Scientist: The target is a Flavobacteriaceae shikimate kinase: MKIVLIGYMGSGKSSVGNKLAEVLKIPFKDMDAEIEKNEGISISKIFSEKGEIYFRKVENRVLKKILTQSEAFVLATGGGTPCYGDSMDFILEQDDVVTVYLKTPLEVLTMRLFSEKENRPLLTHLKTEEDLNDFIRKHLFERGFYYNQSEMIIDVGSEKIVKTVEKILLKLF

The starting nanobody is: QVQLVESGGGLVQVGGSLRLSCVVSGSIFSISNVGWYRQAPGKRREMVADIDSEGYTYYAGSVKGRFTISRDNAKKTSYLQMNNVKPEDTGVYYCRLANVPSYWGQGTQVTVSS

The two are predicted to dock like this:
């Protein structure tokens, strides 16, 4: 069984995924780390040197390489991973994959990302928390088409990671 | 309107070979990813192989090293070369053309006999 975590940036996919993998005693994989390993350079360098179209092609290829492995694992995807090419369709067509959307309230996402926005090129031009909230609202609305196709939707608040992992485990078993 | 037609299925002996074809009617073939899936009686449909529009290939672990997916954009055709077939390869093989929603063929039966 492969567990694929889906959600917006700032939803806690890596934190929840790492803890979930620990409890299940299976490997944890992170899409950004796997892409960097495949390309030999950072995500930011891929975008700046090769562009977004190239990045999305590599992302799709790395995703397919990972999901065709025979082993069980937890995979944390990037916020855009399910939203491009045939990626979401491919994920949903794998009979050994369970998709889990970490649905995080807009207010929580805004707060987390406002403190991080200088480290995220997509967000650096947004000056106020209100501007960021409006951006996230629109962006999440567009991406919601893909996220909501997930087999399992977990509402995530400000609770501890362990509580979110427990919610996932209860629905898996 | 897009249609996919699989062919080349049939009876094959254990250890033998078979080549499946998927002919696609539609101009989107050259820009679309193509997949082969199979369904055994009483089982879910499972991925066998996938080939993207640039020729990168992906295989299920159960067929890696035995099956080869390819495409010919001029003929709008994908091929699945099945070598060293096993009884567990028995099933209906479907071609998928990636889209939203994906296009699927009607399937072709492959039966592996001892």
């Amino acid at each position: 069984m492969k567990i694929v975590l889906i959600g917006y940036m700032g939803s806690g996919k890596s934190s929840v995924g790492n803890k979930l993998a620990e409890v299940l005693k299976i490997p944890f994989k992170d899409m950004d780390a796997e892409i960097e390993k495949n390309e030999g350079i950072s995500i930011s360098k891929i975008f700046s040197e090769k562009g977004e179209i190239y990045f999305r092609k590599v992302e799709n290829r790395v995703l397919k390489k990972i999901l065709t492995q025979s082993e069980a694992f937890v995979l944390a995807t990037g916020g855009g991973t399910p939203c491009y090419g045939d990626s979401m369709d491919f994920i949903l067509e794998q009979d050994d994959v369970v998709t889990v959307y970490l649905k995080t309230p807009l207010e929580v996402l805004t707060m987390r990302l406002f403190s991080e926005k200088e480290n995220r090129p997509l967000l650096t031009h947004l000056k106020t928390e209100e501007d960021l909230n409006d951006f996230i609202r629109k962006h999440l609305f567009e991406r919601g088409f893909y996220y909501n196709q997930s087999e399992m939707i977990i509402d995530v608040g400000s609770e501890k990671i362990v509580k979110t992992v427990e919610k996932i485990l209860l629905k898996l078993f | 309107q897009v249609q996919l037609v699989e062919s080349g299925g049939g009876l094959v002996q254990v250890g033998g070979s078979l080549r499946l074809s998927c002919v696609v009617s539609g101009s989107i073939f050259s820009i679309s990813n193509v997949g082969w899936y199979r369904q055994a009686p009483g089982k879910r449909r499972e991925m066998v192989a996938d080939i993207d529009s640039e020729g990168y290939t992906y295989y299920a672990g159960s067929v890696k090293g035995r099956f080869t997916i390819s495409r010919d954009n001029a003929k709008k055709t994908s091929y699945l070369q099945m070598n060293n077939v096993k009884p567990e390869d028995t099933g209906v093989y479907y071609c998928r053309l990636a889209n939203v929603p994906s296009y699927w063929g009607q399937g072709t039966q492959v039966t592996v006999s001892s």

Where do they meet?

Colleague: The nanobody's CDR2 faces a basic helical patch, target Lys57, Arg61, Lys64 and Lys65. Its CDR3 and framework meet target Asp86, Asp89, Phe90 and Glu93. Numbering is sequential along each chain, not by an antibody scheme. Structures and outcomes alike are computed, with effects judged by comparing predicted interfaces rather than by measurement.

Scientist: Each step alters the baseline, the best nanobody so far. First come Glu54 to Asp and Arg96 to Lys. Glu54 forms salt bridges with target Lys57 and Arg61, and Arg96 with target Asp86.

Colleague: The modelled interaction gets stronger, and both swaps carry forward. Asp54 keeps both bridges and packs on Arg61, while Lys96 pairs with target Asp89. Binder Trp104 loses contact with target Glu93. Both charges survive, so their placement may be better, though neither swap is isolated.

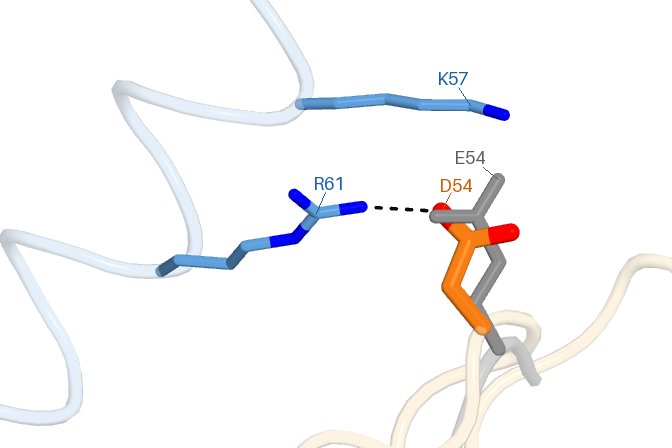
Glu54 to Asp beside Lys57 and Arg61, with the old side chain gray, the new orange and target residues blue. These views use one predicted model apiece and draw its polar contacts as dashes; the text counts only contacts that most of the models share.

Scientist: What about Lys96 to Arg with Ser102 to Thr? In CDR3, Lys96 bridges to target Asp89, which Ser102 only grazes.

Colleague: The predicted interaction weakens. Thr102 hydrogen-bonds to Asp89, but Arg96 merely packs against target Glu93. Losing the bridge may outweigh the new bond.

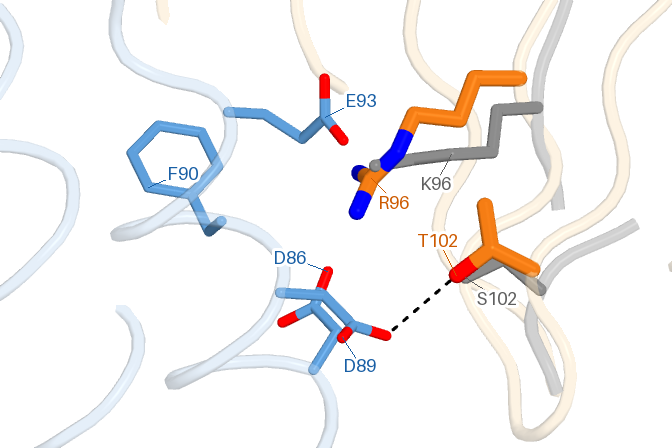
Lys96 to Arg and Ser102 to Thr near target Asp89 and Glu93.

Scientist: Suppose Lys96 to Ser comes with Tyr59 to Ser, where CDR2 brushes target Thr68?

Colleague: Much weaker in the model, with no reliable pose. Serine cannot replace lysine's salt bridge, a plausible cause, though Tyr59 may matter too.

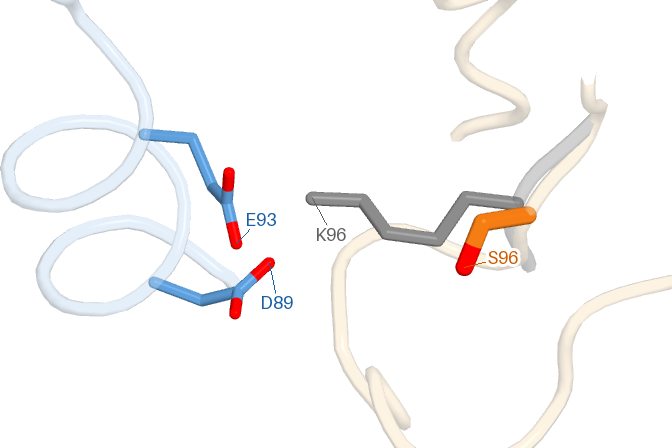
Lys96 to Ser, overlaid on the baseline pose, near target Asp89 and Glu93.

Scientist: And Lys96 to Arg with Ser53 to Asp? Ser53, in CDR2, has no steady contact.

Colleague: The modelled interaction gets weaker. Yet Asp53 bridges to target Lys57, and Arg96 to target Asp86 and Asp89. Binder Asp50 stops packing on target Lys64, which may contribute. Extra salt bridges guarantee nothing.

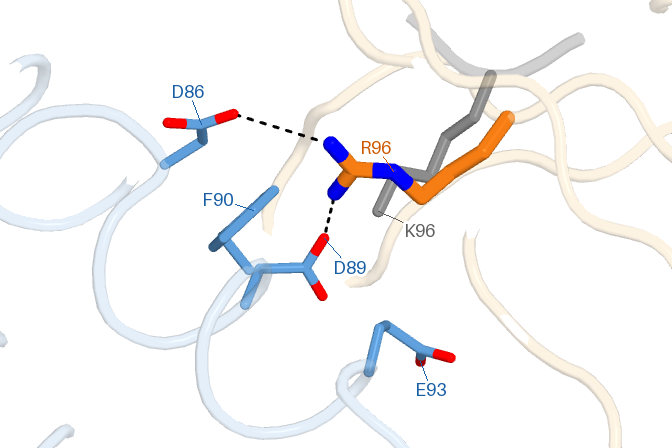
Lys96 to Arg near target Asp86 and Asp89.

Scientist: Next, Asp54 to Trp and Ala98 to His. Asp54 pairs with target Lys57 and Arg61, and CDR3's Ala98 rests against target Asp86.

Colleague: Predicted binding weakens sharply, and the placement becomes uncertain. Tryptophan removes the complementary charge, and histidine may crowd Asp86.

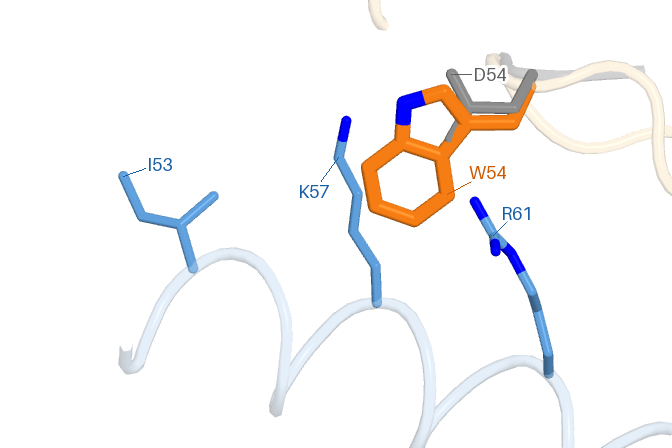
Asp54 to Trp, overlaid on the baseline pose, near target Lys57 and Arg61.

Scientist: How does Ser102 to Lys fare alone, given serine's light touch on target Asp89?

Colleague: The modelled interaction is far weaker, with no dependable pose. Despite the attractive charge, lysine may be too long here, or too near binder Lys96.

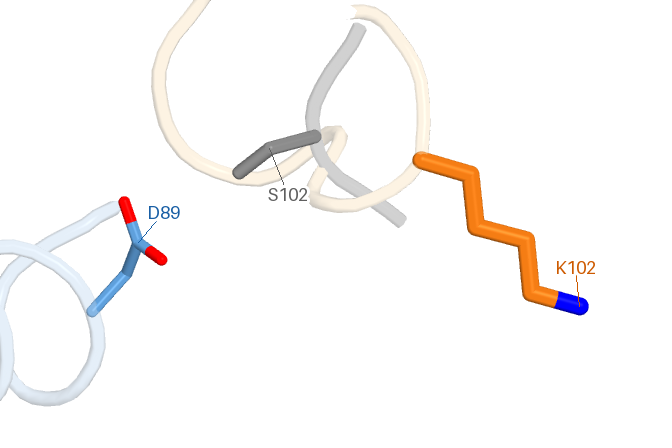
Ser102 to Lys, overlaid on the baseline pose, beside target Asp89.

Scientist: Take Asp54 to Leu and Tyr59 to Phe, at the bridges to the basic patch and the faint contact with target Thr68.

Colleague: A large predicted weakening follows, without a clear pose. Tyr59 loses only a hydroxyl, so Asp54's missing charge is the likelier cause.

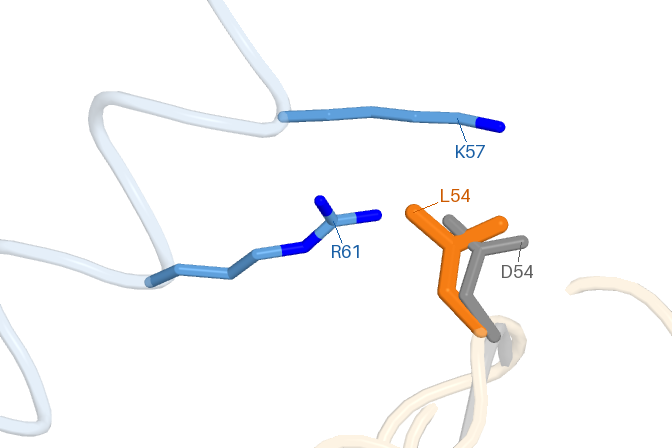
Asp54 to Leu, overlaid on the baseline pose, near target Lys57 and Arg61.

Scientist: What of Tyr58 to Trp alone? This CDR2 ring lies against target Arg61, Lys64 and Lys65.

Colleague: It makes the modelled interaction much weaker and leaves the docking unsettled. Tyrosine probably fits along those side chains' hydrocarbon stems in a way the larger ring cannot.

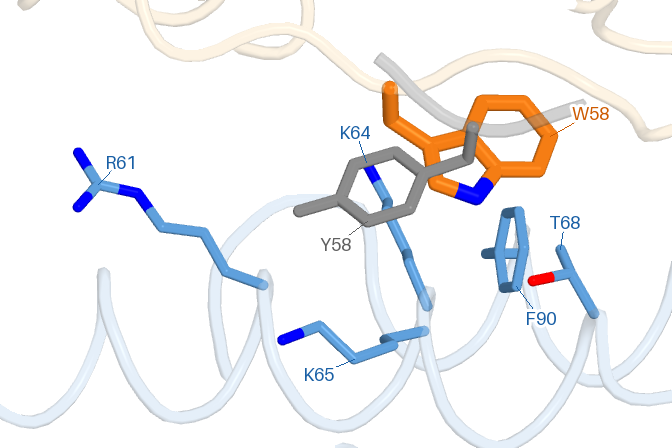
Tyr58 to Trp among target Arg61, Lys64 and Lys65.

Scientist: Now Asp54 to Leu with Ala98 to Leu, changing the contacts with target Lys57, Arg61 and Asp86.

Colleague: Predicted binding gets far weaker, with no trustworthy pose. Both swaps put greasy side chains against charges, so either could be responsible.

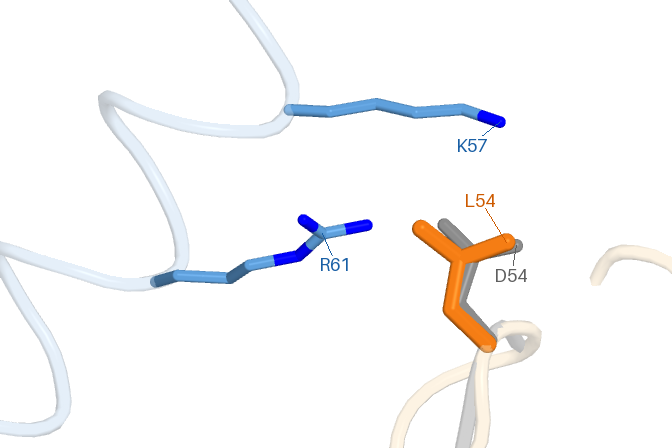
Asp54 to Leu, overlaid on the baseline pose, beside target Lys57 and Arg61.

Scientist: And Pro101 to Tyr, at a CDR3 position without steady target contact?

Colleague: That strengthens the modelled interaction and joins the baseline. Tyr101 makes no steady contact either, but binder Asn99 gains a backbone-to-backbone hydrogen bond with target Asp86, and binder Trp104 regains target Glu93. Removing proline's constraint may let the loop settle differently.

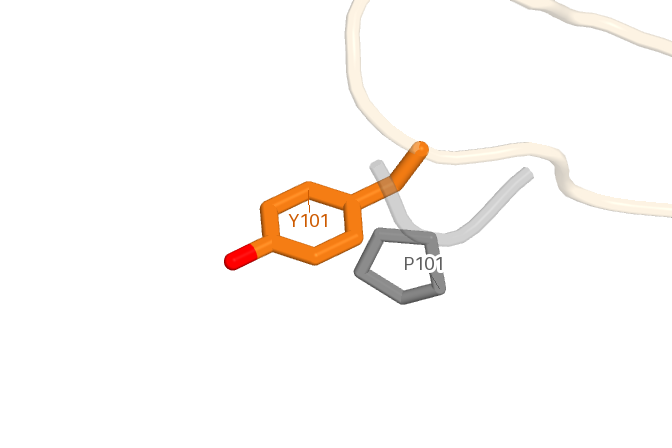
Pro101 to Tyr, with no target residue close enough to draw.

Scientist: Then Val34 to Met and Val100 to Pro? Val34 in CDR1 has no steady contact, and Val100 in CDR3 skims target Gly85.

Colleague: The predicted interaction gets stronger, and both are kept. Pro100 packs on Gly85, perhaps stiffening the loop, while Met34 stays off the target. Binder Lys96 trades target Asp89 for Glu93, which loses its bridge to binder Arg45. Binder Tyr37 hydrogen-bonds to target Gln94, binder Met47 reaches target Thr68, and binder Asn33 stops packing on target Asp86. Neither swap can take sole credit.

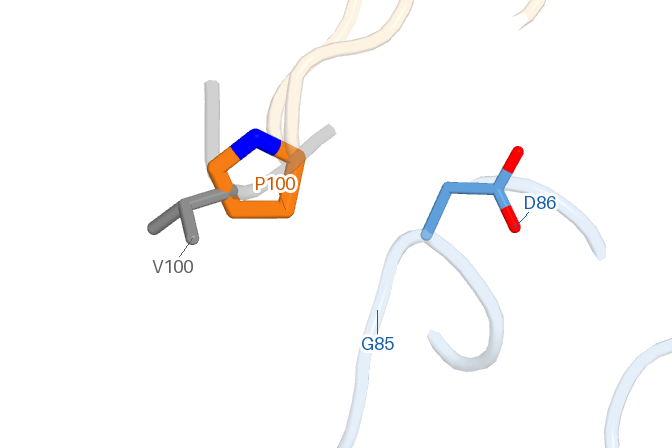
Val100 to Pro beside target Gly85 and Asp86.

Scientist: Consider Asp52 to Thr and Tyr58 to Ile. Asp52 bridges to target Arg61, and Tyr58 covers Arg61, Lys64 and Lys65.

Colleague: The model gives a much weaker interaction. Thr52 just brushes target Asn60, Ile58 packs on target Lys64 and Thr68, and binder Asp50 leaves target Phe90. Both swapped positions release Arg61, which probably matters.

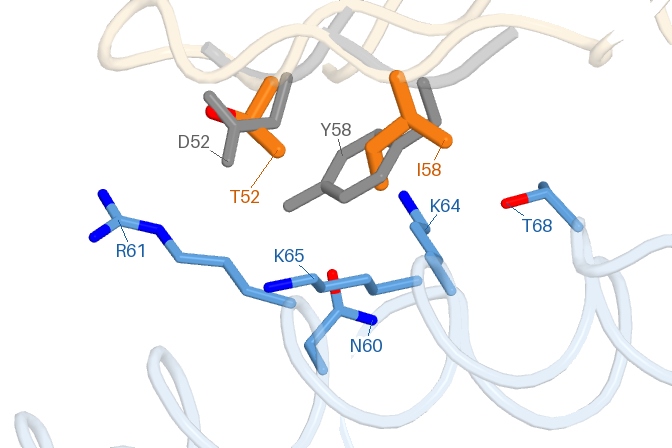
Tyr58 to Ile and Asp52 to Thr near target Asn60, Arg61 and Lys64.

Scientist: What if Tyr58 to Trp, on that basic patch, accompanies Asn33 to His? Asn33 hydrogen-bonds to target Asp86.

Colleague: Far weaker predicted binding, and no convincing pose. Trp58 did that alone earlier, so this says little about histidine.

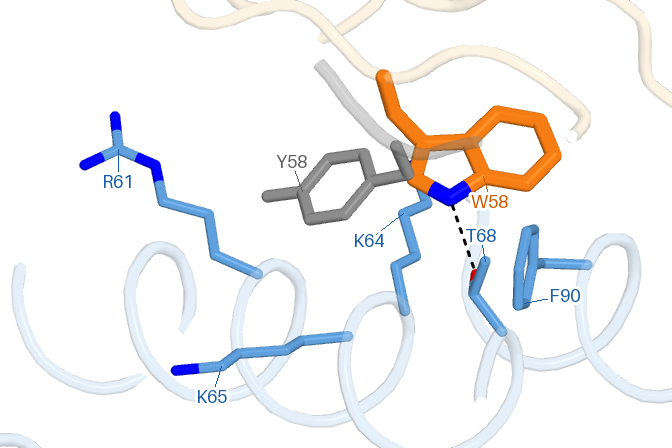
Tyr58 to Trp near target Arg61, Lys64 and Lys65.

Scientist: How about just Ala98 to Ile, where alanine packs against target Asp86?

Colleague: The modelled interaction weakens greatly, and the pose is uncertain. This isolates position 98 and suggests little spare room, consistent with the histidine and leucine variants.

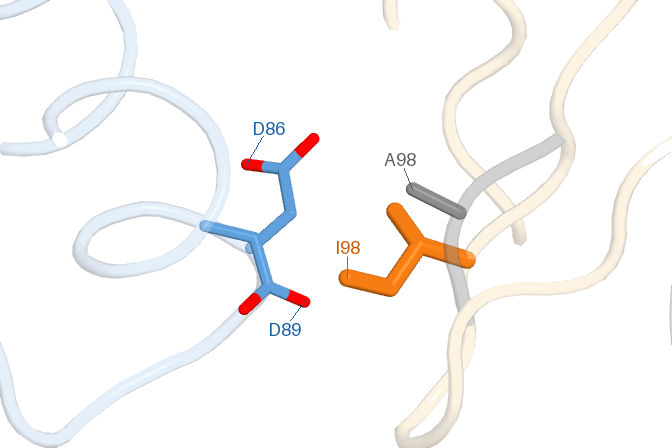
Ala98 to Ile near target Asp86 and Asp89.

Scientist: Take Asp50 to Ser and Lys96 to Gly. CDR2's Asp50 bridges to target Lys64 and packs on it and Phe90, near the like-charged Asp86. Lys96 bridges to target Glu93.

Colleague: Binding is predicted to be much weaker, with no settled placement. Losing both bridges probably outweighs any relief from repulsion.

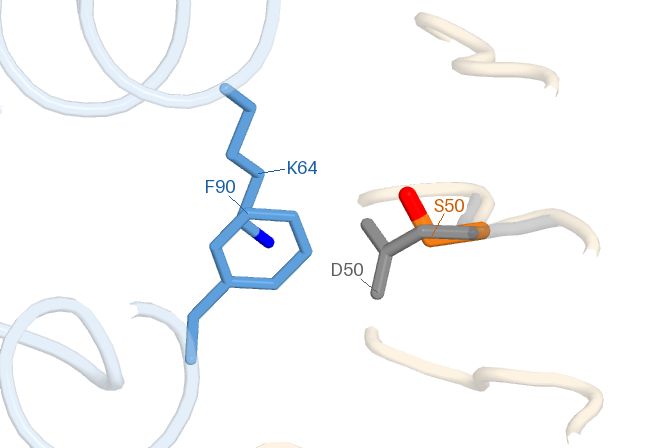
Asp50 to Ser, overlaid on the baseline pose, near target Lys64 and Phe90.

Scientist: And Asp50 to Tyr, at that same spot, with Tyr56 to Pro? Tyr56 leans on target Arg61.

Colleague: Here the modelled interaction gets far weaker, without a credible pose. Tyrosine removes the charge facing target Lys64, and proline may distort CDR2.

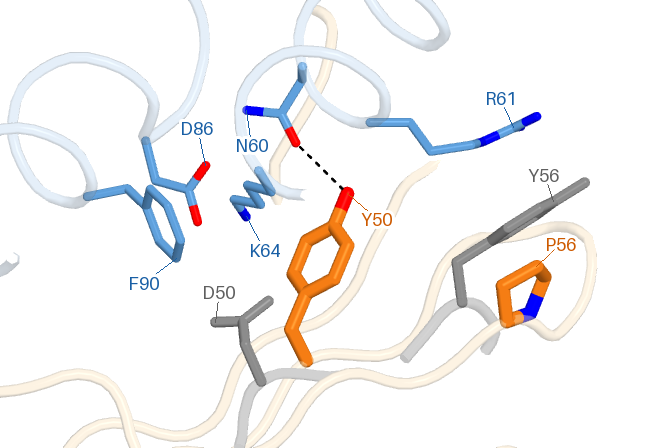
Asp50 to Tyr and Tyr56 to Pro near target Arg61, Lys64 and Phe90.

Scientist: What about Tyr58 to Trp with Lys96 to Gly, altering the packing on the basic patch and the bridge to target Glu93?

Colleague: The predicted interaction is much weaker, with no reliable docking. Trp58 could explain that alone, and the lost bridge may add to it.

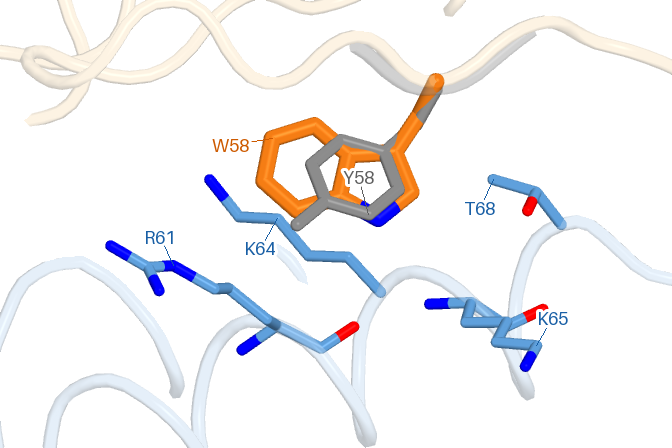
Tyr58 to Trp, overlaid on the baseline pose, near target Arg61, Lys64 and Lys65.

Scientist: Which design is best overall?

Colleague: The baseline carrying Met34, Asp54, Lys96, Pro100 and Tyr101: QVQLVESGGGLVQVGGSLRLSCVVSGSIFSISNMGWYRQAPGKRREMVADIDSDGYTYYAGSVKGRFTISRDNAKKTSYLQMNNVKPEDTGVYYCKLANPYSYWGQGTQVTVSS

Its modelled interaction is far stronger than the starting design's. The interface is confidently predicted, with binder Tyr101 now packing on target Phe145.

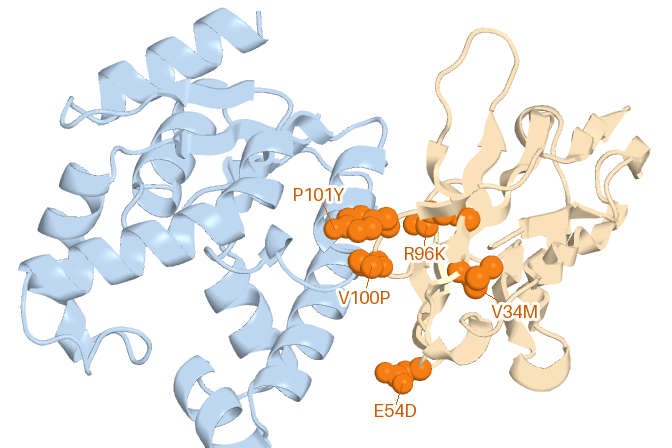
The final complex, target pale blue and binder pale orange, with side chains that differ from the start as orange spheres.

Scientist: So what does this target want?

Colleague: The predictions favor acidic binder residues at 50, 52 and 54 facing target Lys64, Arg61 and Lys57, with Tyr56 and Tyr58 packing along that patch. They favor Lys96 toward the target's acidic side, small residues at 98 and 102, and Pro100 with Tyr101 in CDR3. Binder Tyr37, Met47 and Trp104 add framework packing around target Phe90 and Glu93. The clearest things to avoid are Trp58, Ile98 and Lys102, each unfavorable alone. Removing the charges at 50, 52, 54 or 96 also looks costly, though that evidence comes only from paired swaps.